# Refining an antibody against an archaeal AsnC family regulator

The starting design is an antibody Fv modelled against a helix and a neighbouring strand of an archaeal AsnC family transcriptional regulator.

Target sequence: METVYVLINVESGALEPVMKKIAEMKNVKDVAVVTGAYDILARIEGEYITDVLTSVVRGIRQIEGVTYTETLVVVKL

Starting design: VH: QVQLVQSGAEVKKPGSSVKVSCKASGYNFDDGAIHWVRQAPGQGLEWMGWIDPEFDLPQYNEKFKGRVTITADKSTSTAYMELSSLRSEDTAVYYCARDYKNVLYWGQGTTVTVSS VL: DIQMTQSPSSLSASVGDRVTITCKASQNIKYSLAWYQQKPGKAPKSLISSTSTLMSGVPSRFSGSGSGTDFTLTISSLQPEDFATYFCQQNNYYTSTFGQGTKVEIK

Predicted complex (target, then binder):
Amino acid sequence: METVYVLINVESGALEPVMKKIAEMKNVKDVAVVTGAYDILARIEGEYITDVLTSVVRGIRQIEGVTYTETLVVVKL
Amino acid sequence: QVQLVQSGAEVKKPGSSVKVSCKASGYNFDDGAIHWVRQAPGQGLEWMGWIDPEFDLPQYNEKFKGRVTITADKSTSTAYMELSSLRSEDTAVYYCARDYKNVLYWGQGTTVTVSS
Amino acid sequence: DIQMTQSPSSLSASVGDRVTITCKASQNIKYSLAWYQQKPGKAPKSLISSTSTLMSGVPSRFSGSGSGTDFTLTISSLQPEDFATYFCQQNNYYTSTFGQGTKVEIK
Repeated sequence: METVYVLINVESGALEPVMKKIAEMKNVKDVAVVTGAYDILARIEGEYITDVLTSVVRGIRQIEGVTYTETLVVVKL
Repeated sequence: QVQLVQSGAEVKKPGSSVKVSCKASGYNFDDGAIHWVRQAPGQGLEWMGWIDPEFDLPQYNEKFKGRVTITADKSTSTAYMELSSLRSEDTAVYYCARDYKNVLYWGQGTTVTVSS
Repeated sequence: DIQMTQSPSSLSASVGDRVTITCKASQNIKYSLAWYQQKPGKAPKSLISSTSTLMSGVPSRFSGSGSGTDFTLTISSLQPEDFATYFCQQNNYYTSTFGQGTKVEIK
């Protein structure tokens, strides 16, 4: 099981429509509006890291209104 | 403005390799995959693969797997496509294209001619 | 891989005609289809994204429709600058494929 967290910023007025689209993604396990430098935090899980990262590149980043993403890959210690 | 500028035309012999460059400017290079698409004379568009520069994450059309390598250099905002074991049927115009919000924005194309 | 089949492969039309080009996907791609225009010696130009979203600067005589496997590009009143080759494209998470193209010629 591979896990990433994605920090997401959106255009003014795009928060709710972007949240809806992220929540509809099959591999997104959690999504929340957050405080601080970012607007949204999402958790993505999958069997292979390449599929998880592809969801970021071809899924989240492609959503109209998303202006920035930062991906945090979970490291097992 | 957003620009993709490709390297110049090349003439190659069968069995050799070609490496085409695609320099991006006017946007954050990490923001969007770069696709490679070719077009043989009088033919349609054929997708070869893409790369995500942030994750160095390529994906290839299986037809070309084993012969094509797509890479990206974030420090120069440049993507590369290398095609090996060239054949005459690889004669084509090779395009790079930025994928932004599921729409491709194209470079000018690079003509590669493979002849003996 | 998802195959994209366009029809017709070419057509002849006059200025002012309504032109319809179809694109059929080998499997359900929902709305993930784009249309491109290409003139000789030039790179393709984006017309429509997500089946029906008109790109900025594209004239309103262009429209797209469809879903699932069957898609249509329509030019409501053909203009001289519209004589070109048109390609559909599916662009899923992992791969992309193009239709073989439709050449629109002056009659």

Numbering runs sequentially along each chain, not by an antibody scheme. Heavy-chain Asp52 and Glu54 form salt bridges with target Arg61, and heavy-chain Asp99 forms one with target Arg58. Heavy-chain Phe55 and Leu57 cover the patch around target Leu53, while the light chain's CDR-L3 lies along the helix.

Every structure and effect here is a computed prediction, untested by experiment. Each design is compared with the parent, the best design so far.

## 1. Heavy-chain D31Q/N102Y

Asp31 has no steady contact, while Asn102 rests on target Gln62 and hydrogen-bonds to it through the backbone. Relative to the parent, this design is predicted to bind better, and it becomes the new parent.

Gln31 reaches target Tyr68 and the Thr69 backbone. Tyr102 lies against target Arg58 and Gln62 and bonds to the Arg58 backbone. Either larger side chain may help by spanning a gap.

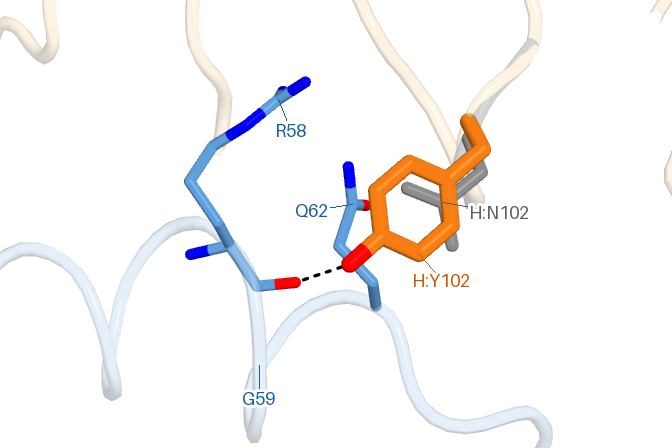
Heavy-chain N102Y beside target Arg58, Gly59 and Gln62, with the old side chain gray, the new one orange and the target blue. Each close-up shows one of several predicted models, with close polar atoms joined by dashes; the description keeps to bonds found in a majority of the models.

## 2. Heavy-chain D30L/K101Y, light-chain Y93L

Asp30 grazes target Arg61. Lys101 bonds to the backbone of target Arg61, Ile63 and Val66, and Tyr93 covers target Arg58 and Gly59. Carrying these edits, the binder is predicted to be greatly impaired.

Tyr101 trades lysine's side-chain bonds for one to the target Gly65 backbone and contact with Glu64. Leu93 loses target Gly59, and Leu30 stays marginal. These exchanges do not clearly explain so large a drop.

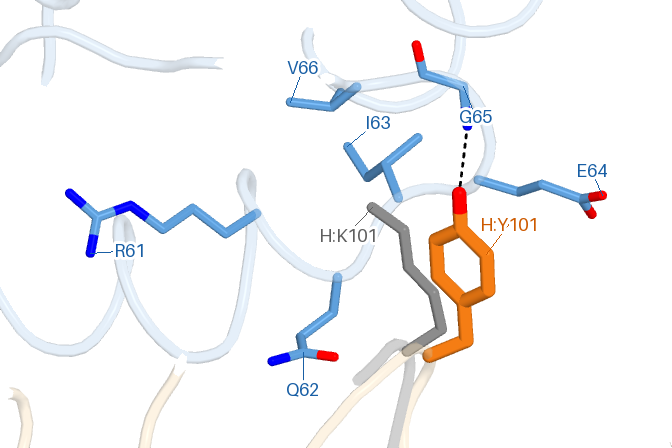
Heavy-chain K101Y beside target residues Arg61 through Val66.

## 3. Heavy-chain A33D/K101Y, light-chain Y93L

Ala33 brushes target Val57 and Arg58, while Lys101 and Tyr93 hold the contacts just described. In the model, this form performs far worse than the parent. Its placement is too uncertain for contacts to reveal why.

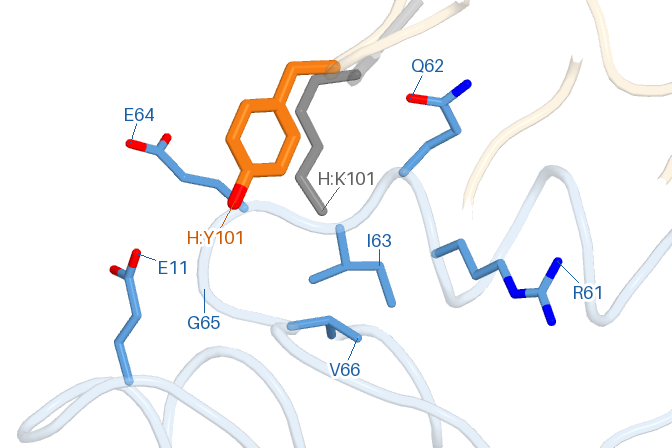
Heavy-chain K101Y with target Glu11 and Arg61 through Val66.

## 4. Heavy-chain E54Q, light-chain Y93E

Glu54 pairs with target Arg61, and Tyr93 lies over target Arg58 and Gly59. The variant's predicted binding is judged worse.

Gln54 bonds to the backbone of target Thr69 and Thr71, and Glu93 keeps only its backbone bond to target Arg58. The new bonds may not repay the lost salt bridge and packing.

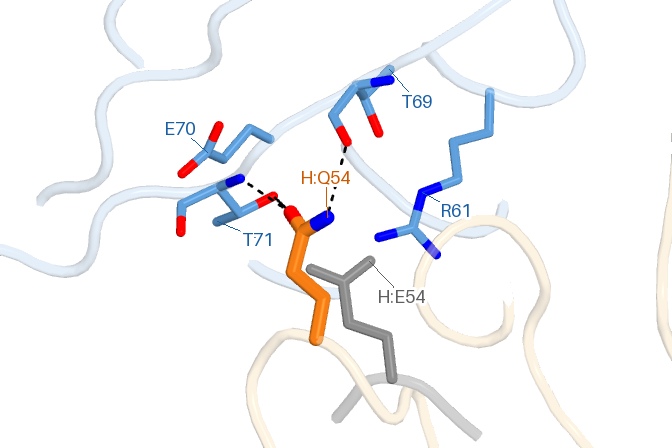
Heavy-chain E54Q near target Arg61, Thr69 and Thr71.

## 5. Heavy-chain D52F/D99E/Y100S

Asp52 contacts target Val57 and Arg61, Asp99 engages target Arg58 and Gln62, and Tyr100 skims Gln62. Together, the edits are expected to reduce affinity sharply.

Phe52 meets target Thr54, Val57 and Arg58 but cannot form the Arg61 salt bridge. Glu99 keeps its bridge but loses target Gln62, and Ser100 remains peripheral. The lost polar pairings are a plausible cost.

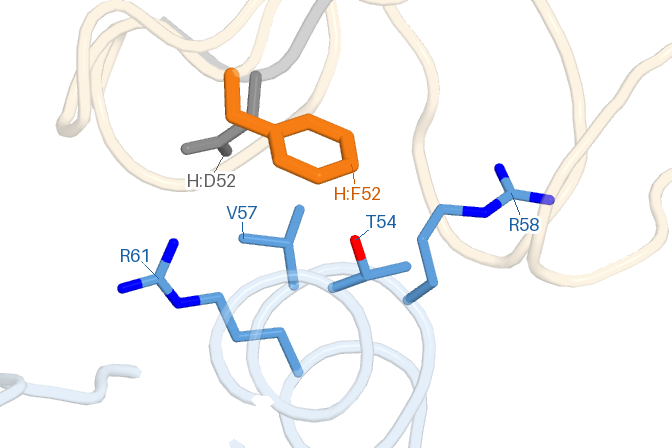
Heavy-chain D52F among target Thr54, Val57, Arg58 and Arg61.

## 6. Heavy-chain Y100K/K101Y, light-chain L33V

Tyr100 skims target Gln62, Lys101 bonds to the target backbone at the helix end, and Leu33 has no steady contact. This design is predicted to bind better and replaces the parent.

Tyr101 spreads across target Gln62, Ile63 and Glu64, bonding to the backbone of both Gly65 and Val66. Lys100 and Val33 add no firm contact. Since K101Y also appears in designs 2 and 3, its value seems to depend on the accompanying edits.

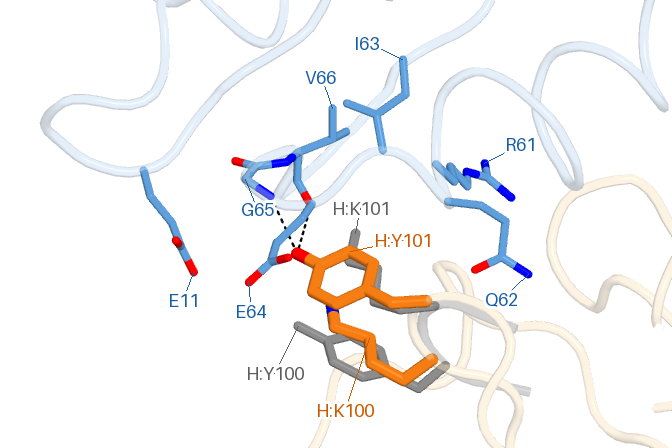
Heavy-chain Y100K/K101Y with target Glu11 and Arg61 through Val66.

## 7. Heavy-chain D30L, light-chain S49G/Y93L

Asp30 grazes target Arg61, and Ser49 has no steady contact. Tyr93 now covers target Thr54, Ser55, Arg58 and Gly59. With these edits, predicted binding is improved, and all are carried forward.

Leu93 retains target Thr54 and Arg58, while Leu30 and Gly49 contribute little directly. The contacts do not explain the gain. All of design 2's edits are now in the parent, so a poor combination need not rule out its parts.

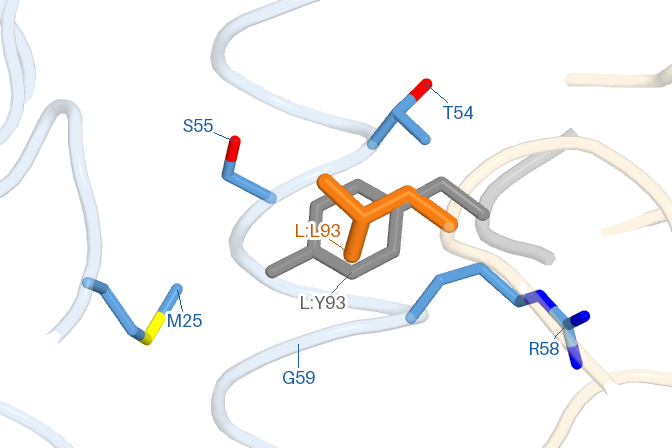
Light-chain Y93L beside target Thr54, Ser55, Arg58 and Gly59.

## 8. Heavy-chain N28P/F55Y, light-chain N91I/L93M

Phe55 sits on target Leu53, Val57 and Thr71, and Leu93 on target Thr54 and Arg58. Asn28 and Asn91 brush target Tyr68 and Arg58, respectively. This form is predicted to perform far worse than the parent.

Met93 and Ile91 preserve the old contacts, and Pro28 has none. Tyr55 hydrogen-bonds to target Thr71, but heavy-chain Trp50 and Leu57 lose some packing. The added hydroxyl may unsettle this largely nonpolar patch.

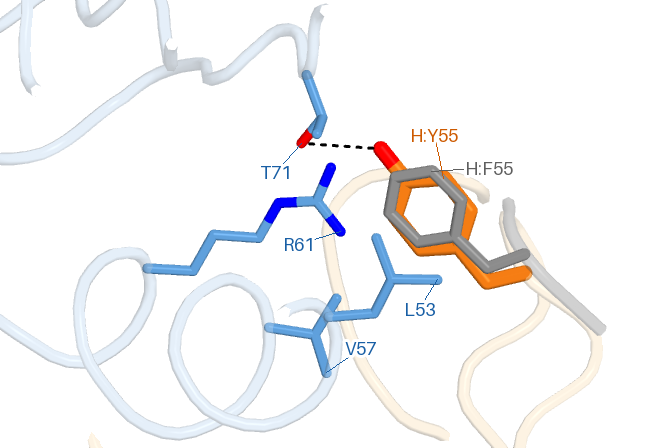
Heavy-chain F55Y near target Leu53, Val57 and Thr71.

## 9. Heavy-chain A33D/D56G, light-chain K30G

None of the replaced residues steadily touches the target. The variant's computed binding is judged worse.

Asp33 gains a salt bridge to target Arg58, the glycines make no contact, and heavy-chain Trp50 loses target Thr54. Glycine makes loops more flexible, which could outweigh the new bridge.

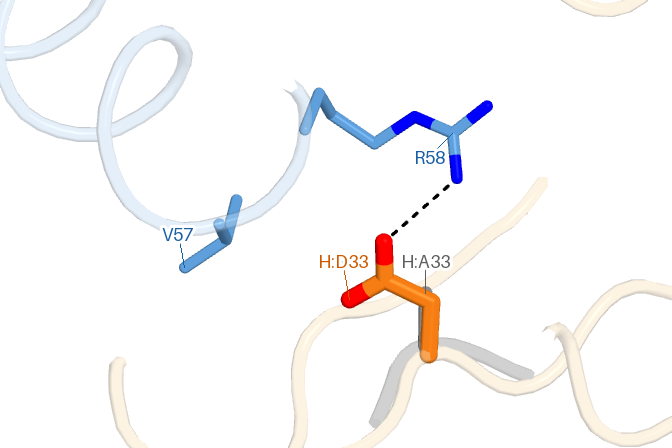
Heavy-chain A33D beside target Val57 and Arg58.

## 10. Heavy-chain L30F/D52T/Y101I, light-chain S50G

Asp52 pairs with target Arg61, and Tyr101 covers the target loop after the helix. Leu30 and Ser50 lightly touch target Arg61 and Glu64, respectively. The combination is predicted to lower affinity greatly.

No reliable pose emerges. Removing both a salt bridge and a well-connected ring is a possible cause.

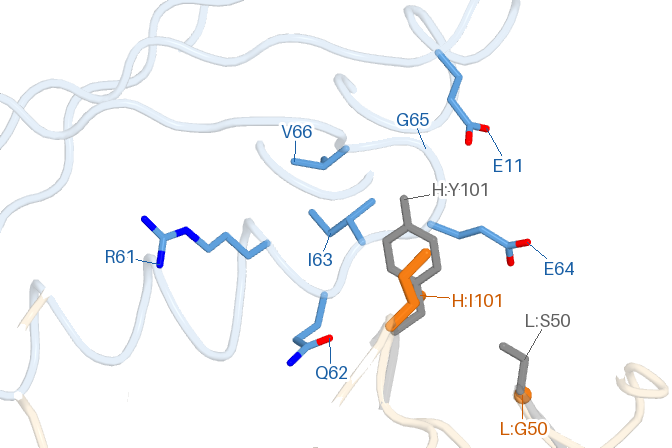
Heavy-chain Y101I and light-chain S50G laid onto the parent's pose, with target Glu11 and Arg61 through Val66.

## 11. Heavy-chain Y101H, light-chain N91D

Tyr101 spans target Gln62 through Val66, while Asn91 only brushes target Arg58. Relative to the parent, this design is expected to bind much worse.

Asp91 forms a salt bridge with target Arg58, but light-chain Asn92 loses its bond there. His101 misses target Ile63 and the backbone of Gly65 and Val66, suggesting that its ring is too short.

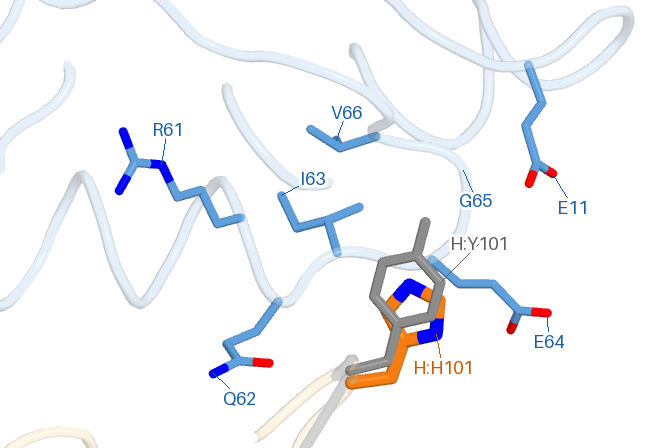
Heavy-chain Y101H facing target Arg61 through Val66.

## 12. Heavy-chain L30I/F55I/L57I

Leu30 grazes target Arg61, Phe55 covers target Leu53, Val57 and Thr71, and Leu57 meets target Thr50 and Leu53. Carrying the isoleucines, the binder is severely impaired in predicted binding.

Ile30 stays marginal, Ile55 loses target Thr71, and Ile57 scarcely reaches target Leu53. All remain hydrophobic, so shape probably matters here.

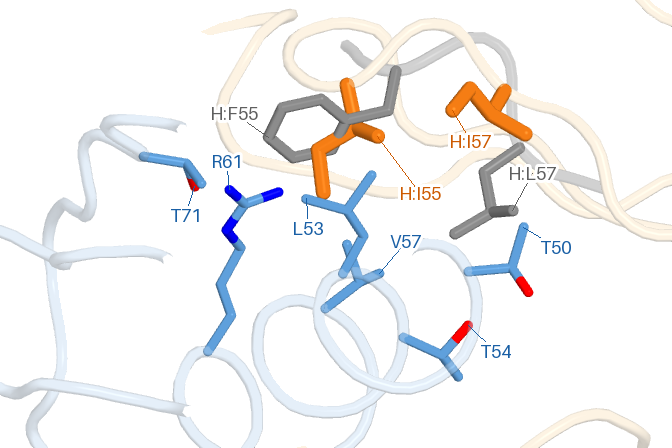
Heavy-chain F55I/L57I near target Thr50, Leu53, Val57 and Thr71.

## 13. Heavy-chain N28S/Y101V

Asn28 brushes target Tyr68, and Tyr101 lies along the target loop. The modelled form performs far worse than the parent.

Ser28 makes no steady contact. Val101 keeps only a backbone bond to target Gln62 and contact with Glu64. As with histidine, lost reach is the likely problem.

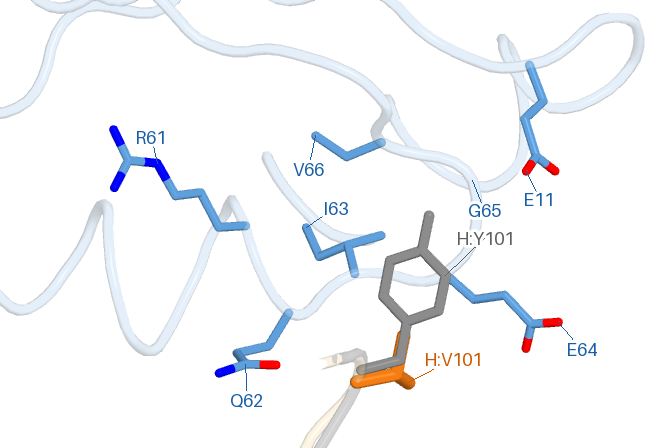
Heavy-chain Y101V facing target Arg61 through Val66.

## 14. Heavy-chain G32R/A33D/P58T, light-chain M55Q

None of these positions has a steady target contact in the parent. The variant's predicted binding is judged better, making it the new parent.

Arg32 donates hydrogen bonds to the backbone of target Arg61 and Val66, and Asp33 pairs with target Arg58. Thr58 and Gln55 make no steady contact. Design 9 has the same bridge, so Arg32 may be the difference, though it is never tested alone.

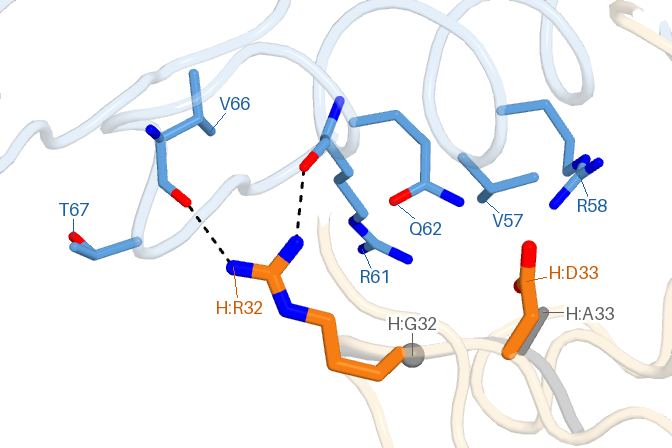
Heavy-chain G32R/A33D near target Arg58, Arg61 and Val66.

## 15. Heavy-chain D99L/Y102F, light-chain L93G

Asp99 and Tyr102 both engage target Arg58 and Gln62, and Leu93 rests on target Thr54 and Arg58. The edits are predicted to be roughly affinity-neutral, so the parent stays.

Leu99 and Phe102 lie against target Gln62 but release Arg58, and Gly93 keeps only its backbone bond. Heavy-chain Asp33 may cover for Asp99, and new light-chain contacts with target Lys21 and Glu64 may also compensate.

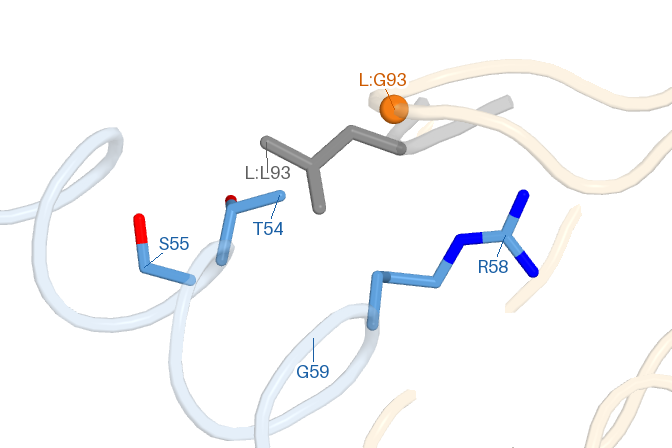
Light-chain L93G beside target Thr54, Ser55, Arg58 and Gly59.

## 16. Heavy-chain N28Y/Q31T/D52V

Asn28 brushes target Tyr68, Gln31 contacts target Tyr68 and the Thr69 backbone, and Asp52 holds target Val57 and Arg61. This design is predicted to bind worse than the parent.

Tyr28 and Thr31 both meet target Tyr68, but the Thr69 bond disappears. Val52 shifts to target Arg58. Heavy-chain Asp33 picks up Arg61, apparently without making up the losses.

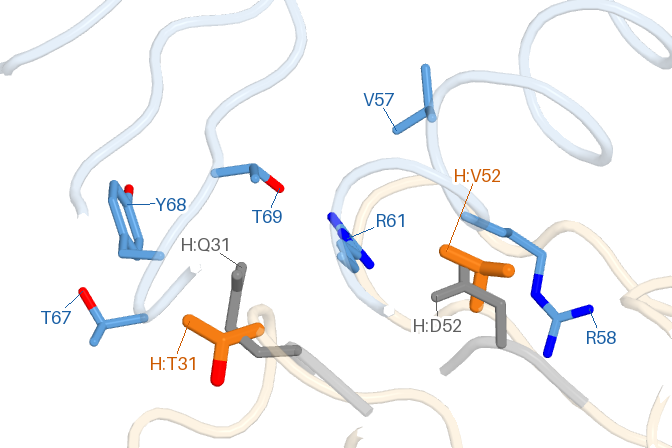
Heavy-chain Q31T/D52V near target Arg58, Arg61, Tyr68 and Thr69.

## 17. Heavy-chain Q31L/F55Q, light-chain L93W/T95D

Gln31 contacts target Tyr68 and Thr69, and Phe55 covers the target Leu53 patch. Leu93 rests on target Thr54 and Arg58, which Thr95 also grazes. With these edits, binding is predicted to be greatly impaired.

Leu31 cannot bond to target Thr69, and Gln55 keeps only target Leu53. Trp93 packs against target Ser55 in place of Arg58, and Asp95 makes no steady contact. Both lost packing and lost hydrogen bonds could contribute.

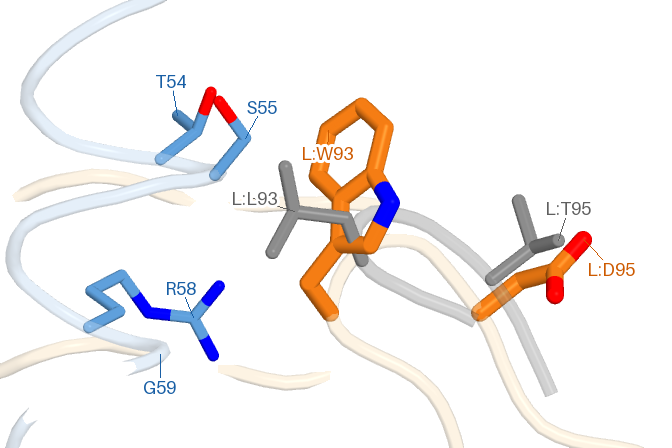
Light-chain L93W/T95D near target Thr54, Ser55 and Arg58.

## The resulting antibody

Design 14 is the best overall, with a confidently modelled interface and far better predicted binding than the start. It carries heavy-chain D30L/D31Q/G32R/A33D/P58T/Y100K/K101Y/N102Y and light-chain L33V/S49G/M55Q/Y93L.

Final design: VH: QVQLVQSGAEVKKPGSSVKVSCKASGYNFLQRDIHWVRQAPGQGLEWMGWIDPEFDLTQYNEKFKGRVTITADKSTSTAYMELSSLRSEDTAVYYCARDKYYVLYWGQGTTVTVSS VL: DIQMTQSPSSLSASVGDRVTITCKASQNIKYSVAWYQQKPGKAPKSLIGSTSTLQSGVPSRFSGSGSGTDFTLTISSLQPEDFATYFCQQNNLYTSTFGQGTKVEIK

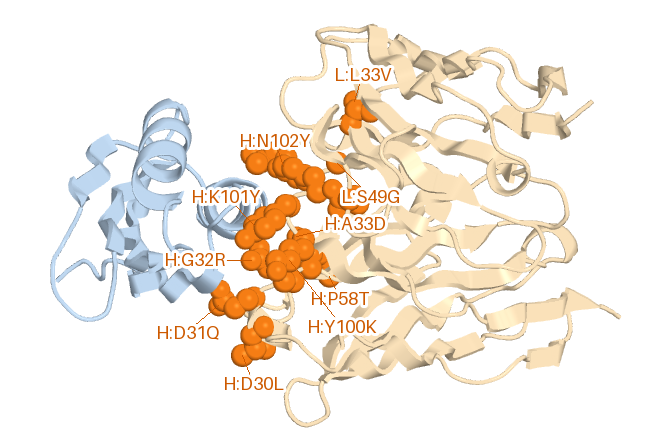
The final complex, with the target pale blue, the binder pale orange and side chains that differ from the start shown as orange spheres.

## What this target wants

Every design changes several residues, so preferences at single positions are inferences. The predictions favor acidic partners for the target's arginines: heavy-chain Asp52 and Glu54 for Arg61, and heavy-chain Asp33 and Asp99 for Arg58, although Asp99 seems replaceable in one combination.

They also favor long side chains that donate hydrogen bonds to the target backbone, namely heavy-chain Gln31, Arg32 and Tyr101. Heavy-chain Phe55 and Leu57 suit the nonpolar patch around target Leu53, and a ring at heavy-chain 102 suits target Gln62. Light-chain 93 keeps its backbone bond to target Arg58 with varied side chains.

The predictions argue against removing the acids at heavy-chain 52 and 54, shortening heavy-chain Tyr101, or replacing heavy-chain Phe55, even conservatively. An extra salt bridge does not by itself ensure better predicted binding.